A protein surface that mixes hydrocarbon with charge poses two problems at once: a binder must cover the nonpolar patches, and it must compensate the polar groups it takes out of water. The site considered here, on an antibiotic biosynthesis monooxygenase from Acrocarpospora, is such a surface, built from helix, loop and strand. The binder is a nanobody, numbered sequentially along its chain rather than by an antibody scheme. All structures and binding effects are computed, and only experiment could confirm them.

Target sequence: MPNIGLIARIEAKPEYAEQVAKLLRDAVALAHEEDFTVHWYAFRESETTFGLFDTFNNEDGRTSHMEGKIARALLGAADTMLAEPPDIRPVDLLGTK

Starting nanobody: QVQLQESGGGLVQAGGSLRLSCTVSGRTSSIYIMGWFRQAAGKGREFVAAMYWPVGGTYHTDSVKGRFTISKDSAKNTMYLQMNSLKPEDTAVYYCAHRSTFYGSAREEYYYNWGQGTQVTVSS

The two are predicted to dock like this:
Amino acid sequence: MPNIGLIARIEAKPEYAEQVAKLLRDAVALAHEEDFTVHWYAFRESETTFGLFDTFNNEDGRTSHMEGKIARALLGAADTMLAEPPDIRPVDLLGTK
Amino acid sequence: QVQLQESGGGLVQAGGSLRLSCTVSGRTSSIYIMGWFRQAAGKGREFVAAMYWPVGGTYHTDSVKGRFTISKDSAKNTMYLQMNSLKPEDTAVYYCAHRSTFYGSAREEYYYNWGQGTQVTVSS
Repeated sequence: MPNIGLIARIEAKPEYAEQVAKLLRDAVALAHEEDFTVHWYAFRESETTFGLFDTFNNEDGRTSHMEGKIARALLGAADTMLAEPPDIRPVDLLGTK
Repeated sequence: QVQLQESGGGLVQAGGSLRLSCTVSGRTSSIYIMGWFRQAAGKGREFVAAMYWPVGGTYHTDSVKGRFTISKDSAKNTMYLQMNSLKPEDTAVYYCAHRSTFYGSAREEYYYNWGQGTQVTVSS
């Protein structure tokens, strides 16, 4: 049962908004390969604002995710596609169903 | 504890180049962010660039993209800021900064360790 997570805010440059959306959609397959990632949600809040919410059983899993292919793809794209660096924050889960 | 030591500042003519170095010592996590900030006289610190460890992604603020390049030499535990096509507006004290455990934003309050700063002066 997961007890920790990551929440990220991703602000795309307007001209790259659809490419960011595609990057996040394509990352679903990578998330399925990550045994250490329990839940993984990519979402769009507005034309240019996106988010991620991921959950893990322990800190080793969270670290493994941040060293993985999804993090590499997002952080590798940041300079070109994002209006600001991704804002990634750890959370403790207070409840799940 | 992480200790940061900056070097490479100086006086340069507009259009010139400088390379800043930031040597990292002490204990750090397997995931961390190194950043460059600058502070012009009478202004707050502003974000310049960041590098994300270990994945190697970089981010540069718009005013320096194409002119400044952040890079690293992992064998020397050193981060660099190559500054080309310098302008008088780039005159500032440049600081390197370190943040452990999280990927953060450009906001300076997220960086826990700071170097002493190195002065860059660009004459017109």

At the outset, the binder's CDR2 lies against the target's helical L75 and D79 and the loop from L82 to P85, while CDR3 reaches target I88 on a strand. Each step alters the incumbent, the best design so far.

## Step 1: Y103→P

Here Y103→P is examined, at a CDR3 tyrosine that packs against target I88 and shares a backbone hydrogen bond with it. Predicted binding is diminished by the swap. The variant has no reliable docked position. Proline lacks the aromatic ring and restricts the backbone, either of which could matter.

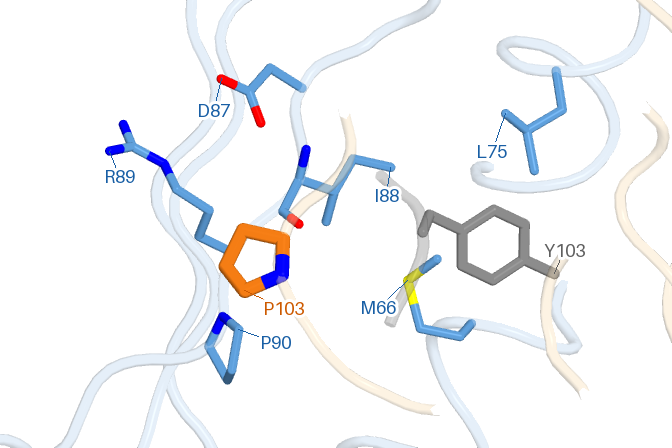
Y103→P overlaid on the earlier pose, with the old side chain gray, the new one orange, and target residues including I88 and P90 blue. Each close-up shows one of several predicted models, with close polar atoms joined by dashes; the discussion ignores those that don't recur across predictions.

## Step 2: Y52→L, Y59→R, Y103→W

Three binder tyrosines change together. Y52 rests on target L75 and Y103 on target I88, while Y59 packs against target A78, D79, E84 and P85 and hydrogen-bonds to the backbone of L82, A83 and E84. The variant is predicted to be a far weaker binder than the incumbent. Its placement is uncertain, and the loss cannot be assigned to one swap.

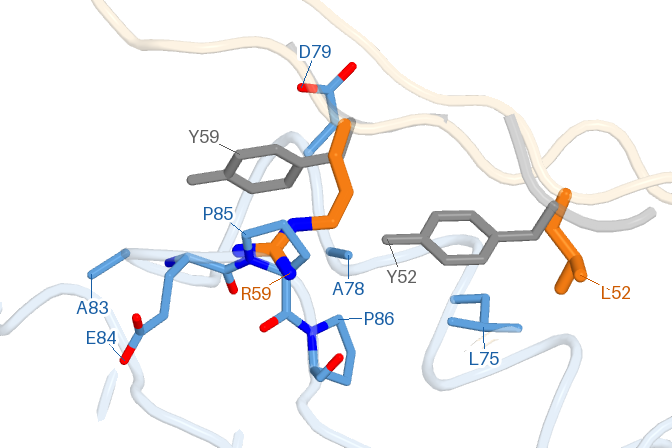
Y59→R and Y52→L overlaid on the earlier pose, near target L75, D79 and P85.

## Step 3: Y52→L

Y52→L is now made alone, replacing the CDR2 ring that lies on target L75. Against the incumbent, it likely loses on binding by a wide margin. No dependable pose emerges. Leucine is hydrophobic too, so the position probably needs the reach or flat shape of the ring.

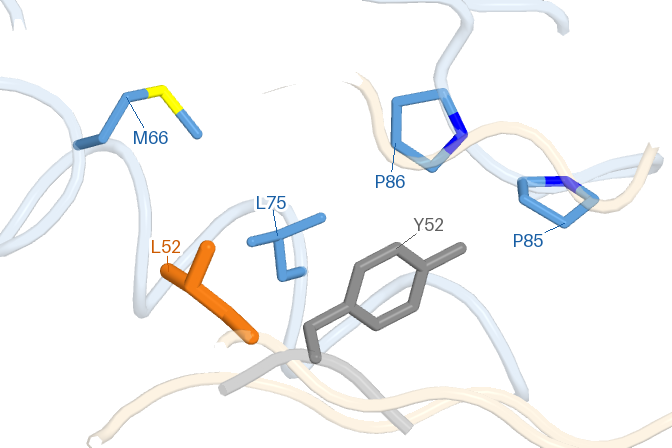
Y52→L with target M66, L75, P85 and P86.

## Step 4: Y103→D

Here Y103→D is examined, putting a short acid in place of the ring on target I88. Modelled binding is reduced, and the docking is again uncertain. Aspartate keeps the backbone NH that proline lacks, so the shared problem may be lost nonpolar packing.

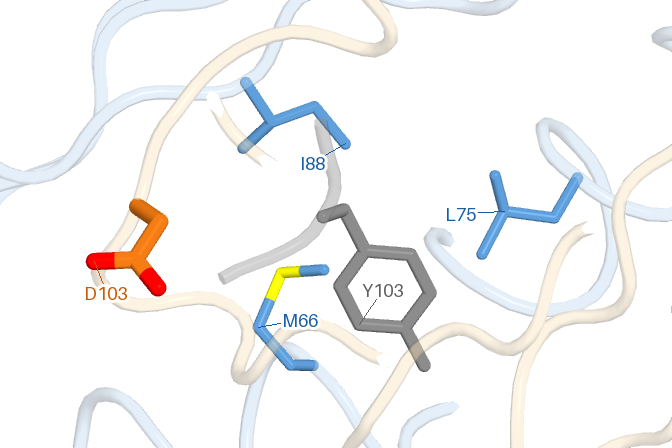
Y103→D overlaid on the earlier pose, beside target M66, L75 and I88.

## Step 5: Y32→K

Y32, in CDR1, has no persistent contact with the target. The Y32→K variant is predicted to be a stronger binder and becomes the incumbent. The lysine forms a salt bridge with target E67, a plausible source of the gain. Other contacts shift too: binder Y103 reaches target L6 and binder G104 bonds to the backbone of target I88, while binder I31 and P54 lose packing on the helix.

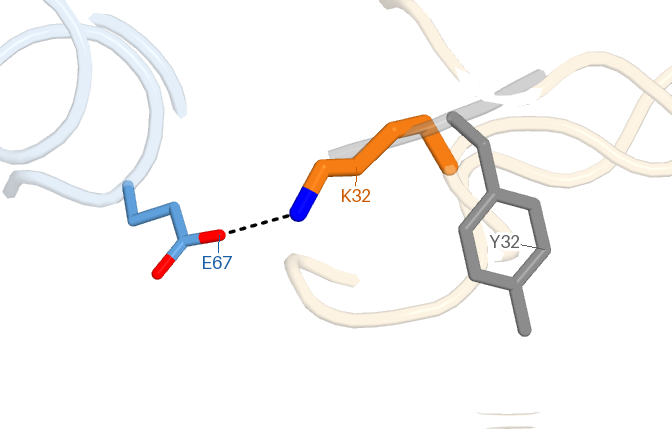
Y32→K with target E67.

## Step 6: P54→L, Y59→E, F102→A

In the binder, P54 grazes target E67 and R72, Y59 holds the target loop, and F102 packs on target M66. Against the incumbent, the three swaps likely lose heavily on binding. The complex cannot be placed with confidence. Two rings disappear and an acid arrives near target D79 and E84, but these possible causes are not separated.

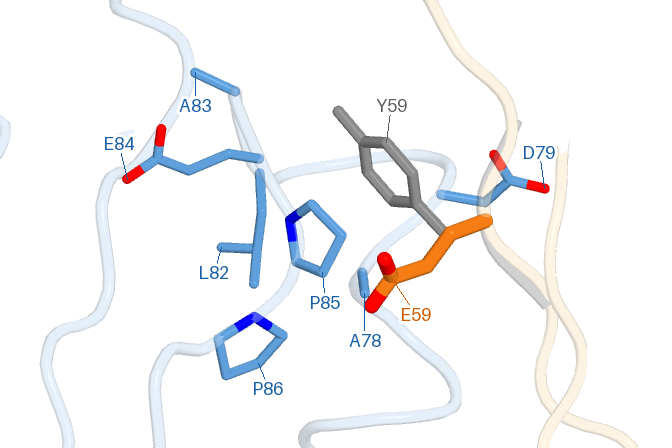
Y59→E overlaid on the earlier pose, among target D79, E84 and P85.

## Step 7: R99→Q, G104→R, S105→A

Here three CDR3 swaps are examined. R99 makes no lasting target contact, G104 bonds to the backbone of target I88, and S105 packs on target D87. Predicted binding is enhanced, and all three are carried forward.

R104 forms a salt bridge with target D87, although it also approaches the like charge of target R89. A105 packs on target P85, and Q99 stays out of contact. Charge pairing and a methyl group against proline are both reasonable explanations, but neither is isolated.

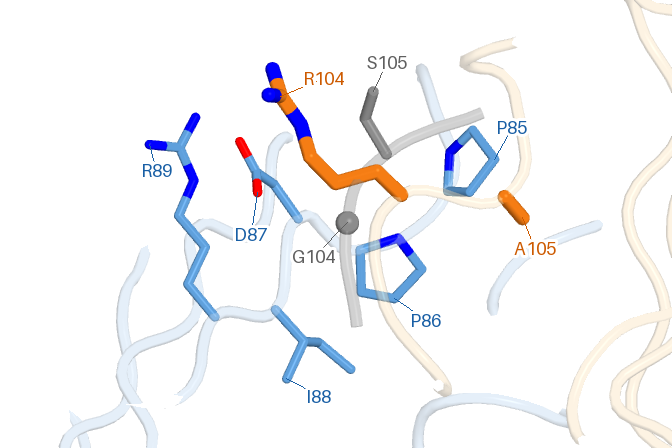
G104→R and S105→A along target P85, D87 and R89.

## Step 8: Y103→P

Binder Y103 now packs against target L6, I88 and P90. In this setting, the Y103→P variant is expected to be a far weaker binder than the incumbent. Proline only brushes target D87 and I88, and the salt bridge from binder K32 to target E67 is lost. Binder F102 moves onto I88 but apparently cannot make up for the missing ring.

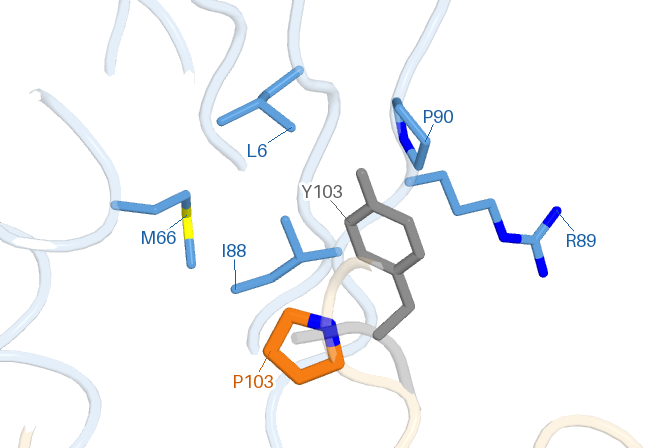
Y103→P near target L6, I88 and P90.

## Step 9: P54→K

P54→K replaces a CDR2 proline in marginal contact with target E67 and R72. Against the incumbent, it likely loses on binding. The lysine finds no steady partner, and binder K32 loses its bridge to E67. Proline may help by holding the loop's shape, and a nearby acid does not guarantee a new salt bridge.

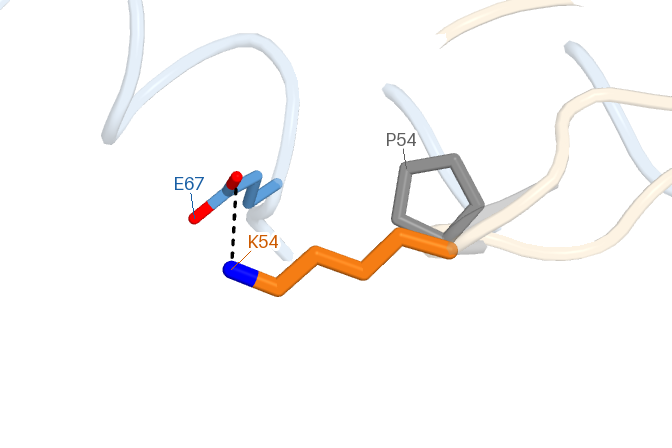
P54→K with target E67.

## Step 10: Y59→S

Here Y59→S is examined alone, shortening the binder side chain that packs from target A78 to P85 and bonds to the loop backbone. Computed binding is greatly diminished. Serine retains only the packing on P85, and new hydrogen bonds elsewhere do not compensate. A hydroxyl seems of little use here without a ring to carry it to the loop.

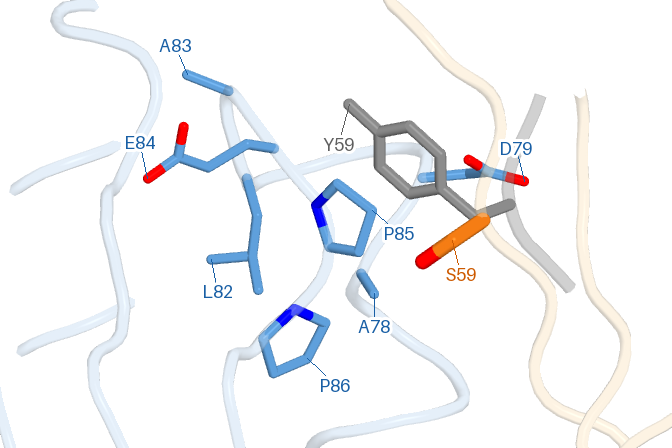
Y59→S among target A78, D79, E84 and P85.

## Step 11: R104→W

Binder R104 pairs with target D87 while lying close to target R89. The R104→W variant is predicted to be a much weaker binder than the incumbent. Tryptophan packs on both residues but forms no salt bridge. Covering charged groups with a large ring is probably a poor substitute for pairing with one, even though it removes a repulsion.

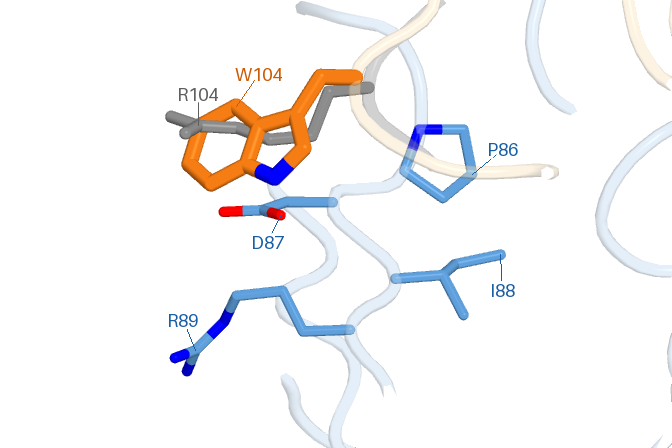
R104→W beside target D87 and R89.

## Step 12: F102→Y, Y112→E

In CDR3, F102 packs on target M66 and E67, while Y112 has no stable target contact. Against the incumbent, the pair of swaps likely wins on binding, and both are kept. Y102 preserves the packing and adds a hydrogen bond to E67. That is the visible gain, though E112, still out of contact, could contribute indirectly.

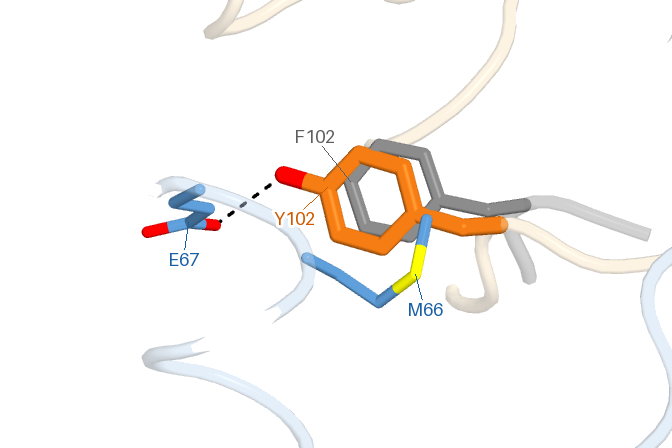
F102→Y with target M66 and E67.

## Step 13: Y59→M

Here Y59→M is examined, at a binder ring that now packs on target L82 as well as its earlier partners. Predicted binding is diminished. Methionine packs on target P85 and P86 but makes none of the hydrogen bonds to the loop backbone, and binder D62 and K65 lose their salt bridges to target K13 and D79. Hydrophobic bulk alone appears insufficient.

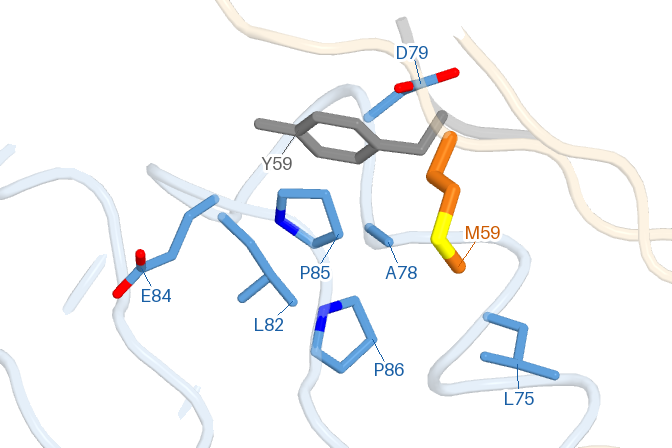
Y59→M near target D79, L82, P85 and P86.

## Step 14: G57→L

G57, in CDR2, makes only glancing contact with target L75 and G76. The G57→L variant is about the same as the incumbent in predicted binding and is not adopted. Leucine packs on target R72, L75 and G76, but binder T58 loses its hydrogen bond to target D79, and binder V55 and Y59 each give up some packing. The gains and losses seem to cancel.

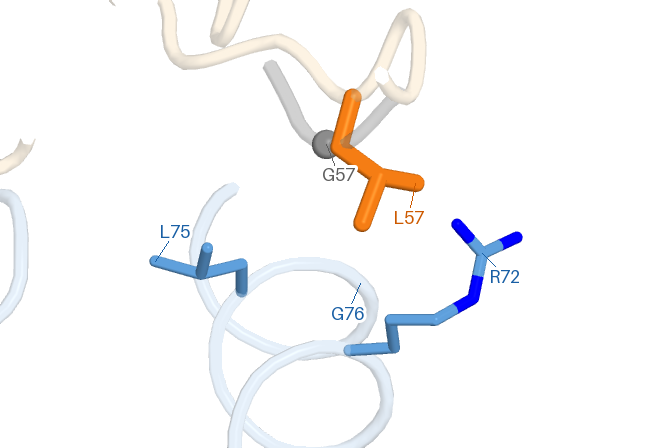
G57→L against target R72, L75 and G76.

## Step 15: G57→Y

G57→Y puts a ring at the same lightly touching position. Against the incumbent, it likely loses on binding. Tyrosine gains and forfeits the same contacts as leucine, so these do not explain the difference. Its larger, stiffer side chain may be harder to fit against the helix.

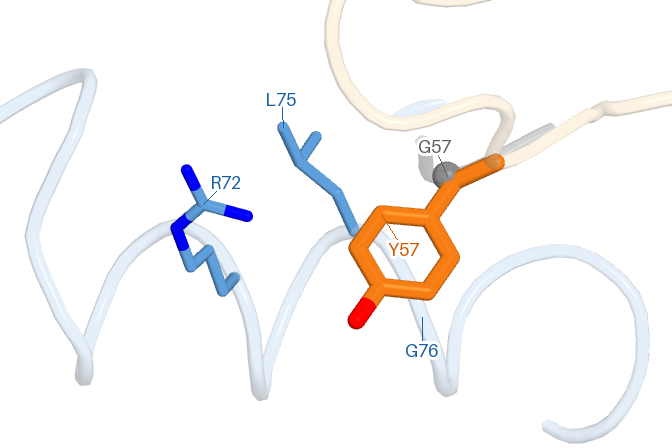
G57→Y against target R72, L75 and G76.

## Step 16: G57→D, Y59→K

Here two charges are examined in CDR2, replacing the glycine beside target L75 and G76 and the tyrosine that holds the target loop. Modelled binding is sharply diminished, with no trustworthy pose. Losing Y59 could account for this, given the single swaps there, but the aspartate's share is unknown.

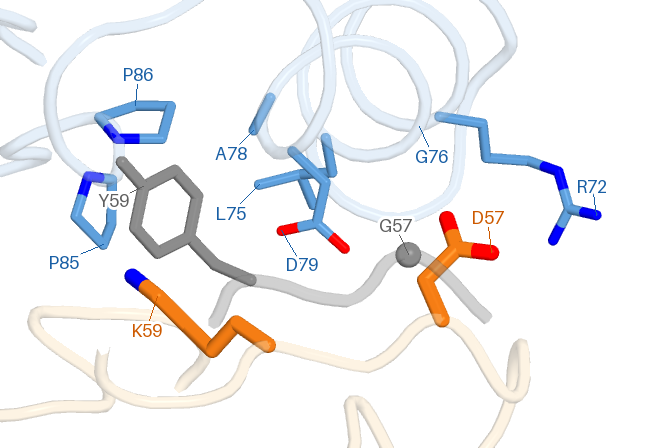
Y59→K and G57→D overlaid on the earlier pose, near target L75, D79 and P85.

## Step 17: K32→H, P54→K, Y59→R

Binder K32 forms a salt bridge with target E67, P54 skims the same residue, and Y59 spans target A78 to P85. The triple variant is predicted to be a far weaker binder than the incumbent. H32 and K54 make only faint contacts. R59 shifts to the backbone of target P85 and P86, and binder H60 loses its hydrogen bonds to target D79. Disruption around the loop is a likely contributor, though no swap is isolated.

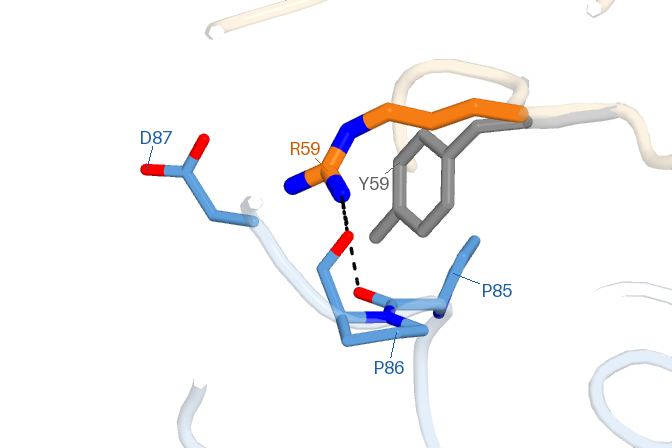
Y59→R near target P85, P86 and D87, with the old binder overlaid on the new pose.

## Step 18: Y103→P

Y103→P is applied to the present incumbent, whose tyrosine still lies on target L6, I88 and P90. It likely loses on binding. Proline makes a backbone hydrogen bond with I88, necessarily through its carbonyl, but the side-chain packing is gone and several distant contacts lapse. This again points to the ring as the valuable feature.

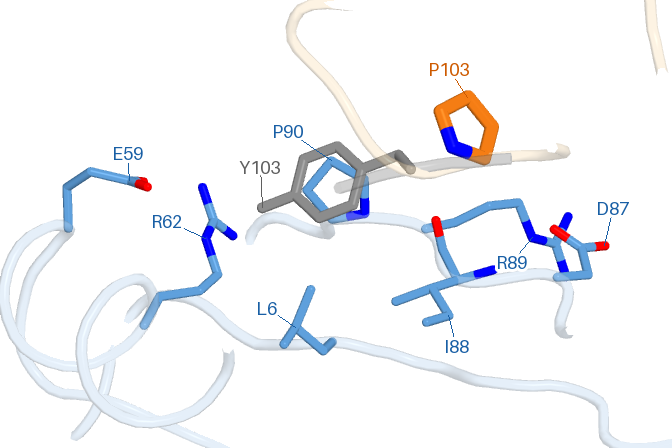
Y103→P with target L6, I88, R89 and P90.

## Step 19: A106→S

Here A106→S is examined, adding a hydroxyl to a CDR3 residue that packs on target P85. Predicted binding is enhanced, and the swap is kept. Serine still packs on P85 and makes no new target hydrogen bond, so its own contacts do not explain the gain.

A rearrangement may be responsible. Binder Y102 gains packing and a backbone hydrogen bond with target I88, and binder P54 settles on target E67. Meanwhile binder K32 and D62 lose their salt bridges, and binder F47 leaves target P85.

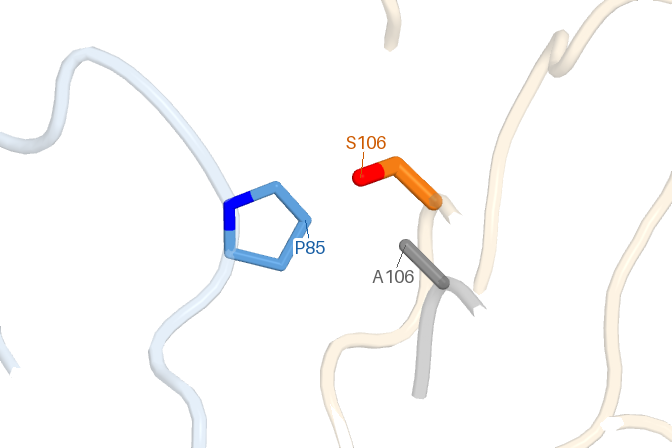
A106→S with target P85.

## The resulting design

The best design carries Y32→K, R99→Q, F102→Y, G104→R, S105→A, A106→S and Y112→E. It is predicted to bind far better than the starting nanobody, with a confidently modelled interface.

Final nanobody: QVQLQESGGGLVQAGGSLRLSCTVSGRTSSIKIMGWFRQAAGKGREFVAAMYWPVGGTYHTDSVKGRFTISKDSAKNTMYLQMNSLKPEDTAVYYCAHQSTYYRASREEYYENWGQGTQVTVSS

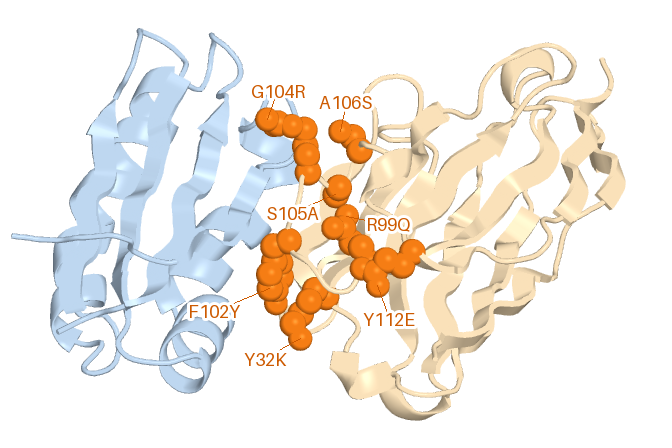
The final complex, with the target pale blue, the binder pale orange, and side chains that differ from the start shown as orange spheres.

## What the target wants

The predictions favor a CDR2 anchored by tyrosines. Binder Y52 covers target L75, where leucine is no substitute. Binder Y59 combines packing with hydrogen bonds to the backbone of target L82, A83 and E84, and every design lacking it fares worse. Beside it, binder T58, H60 and K65 supply polar partners for target D79.

In CDR3, the predictions favor aromatic residues at 102 and 103, a positive charge at 104, and small side chains at 105 and 106 against target P85. The exact partners can shift. In the final model, binder Y102 lies on target M66 and I88, binder Y103 packs on target R89, and binder R104 forms its salt bridge with target E84 while bonding through its backbone to D87. Lysine at binder position 32 is also favored, although its bridge to target E67 does not persist.

The swaps to avoid, by these predictions, are proline or aspartate at 103, tryptophan at 104, lysine at 54 and tyrosine at 57. Extra bulk at 57 shows the general limit: a new contact is of little value if it displaces those that already hold the interface together.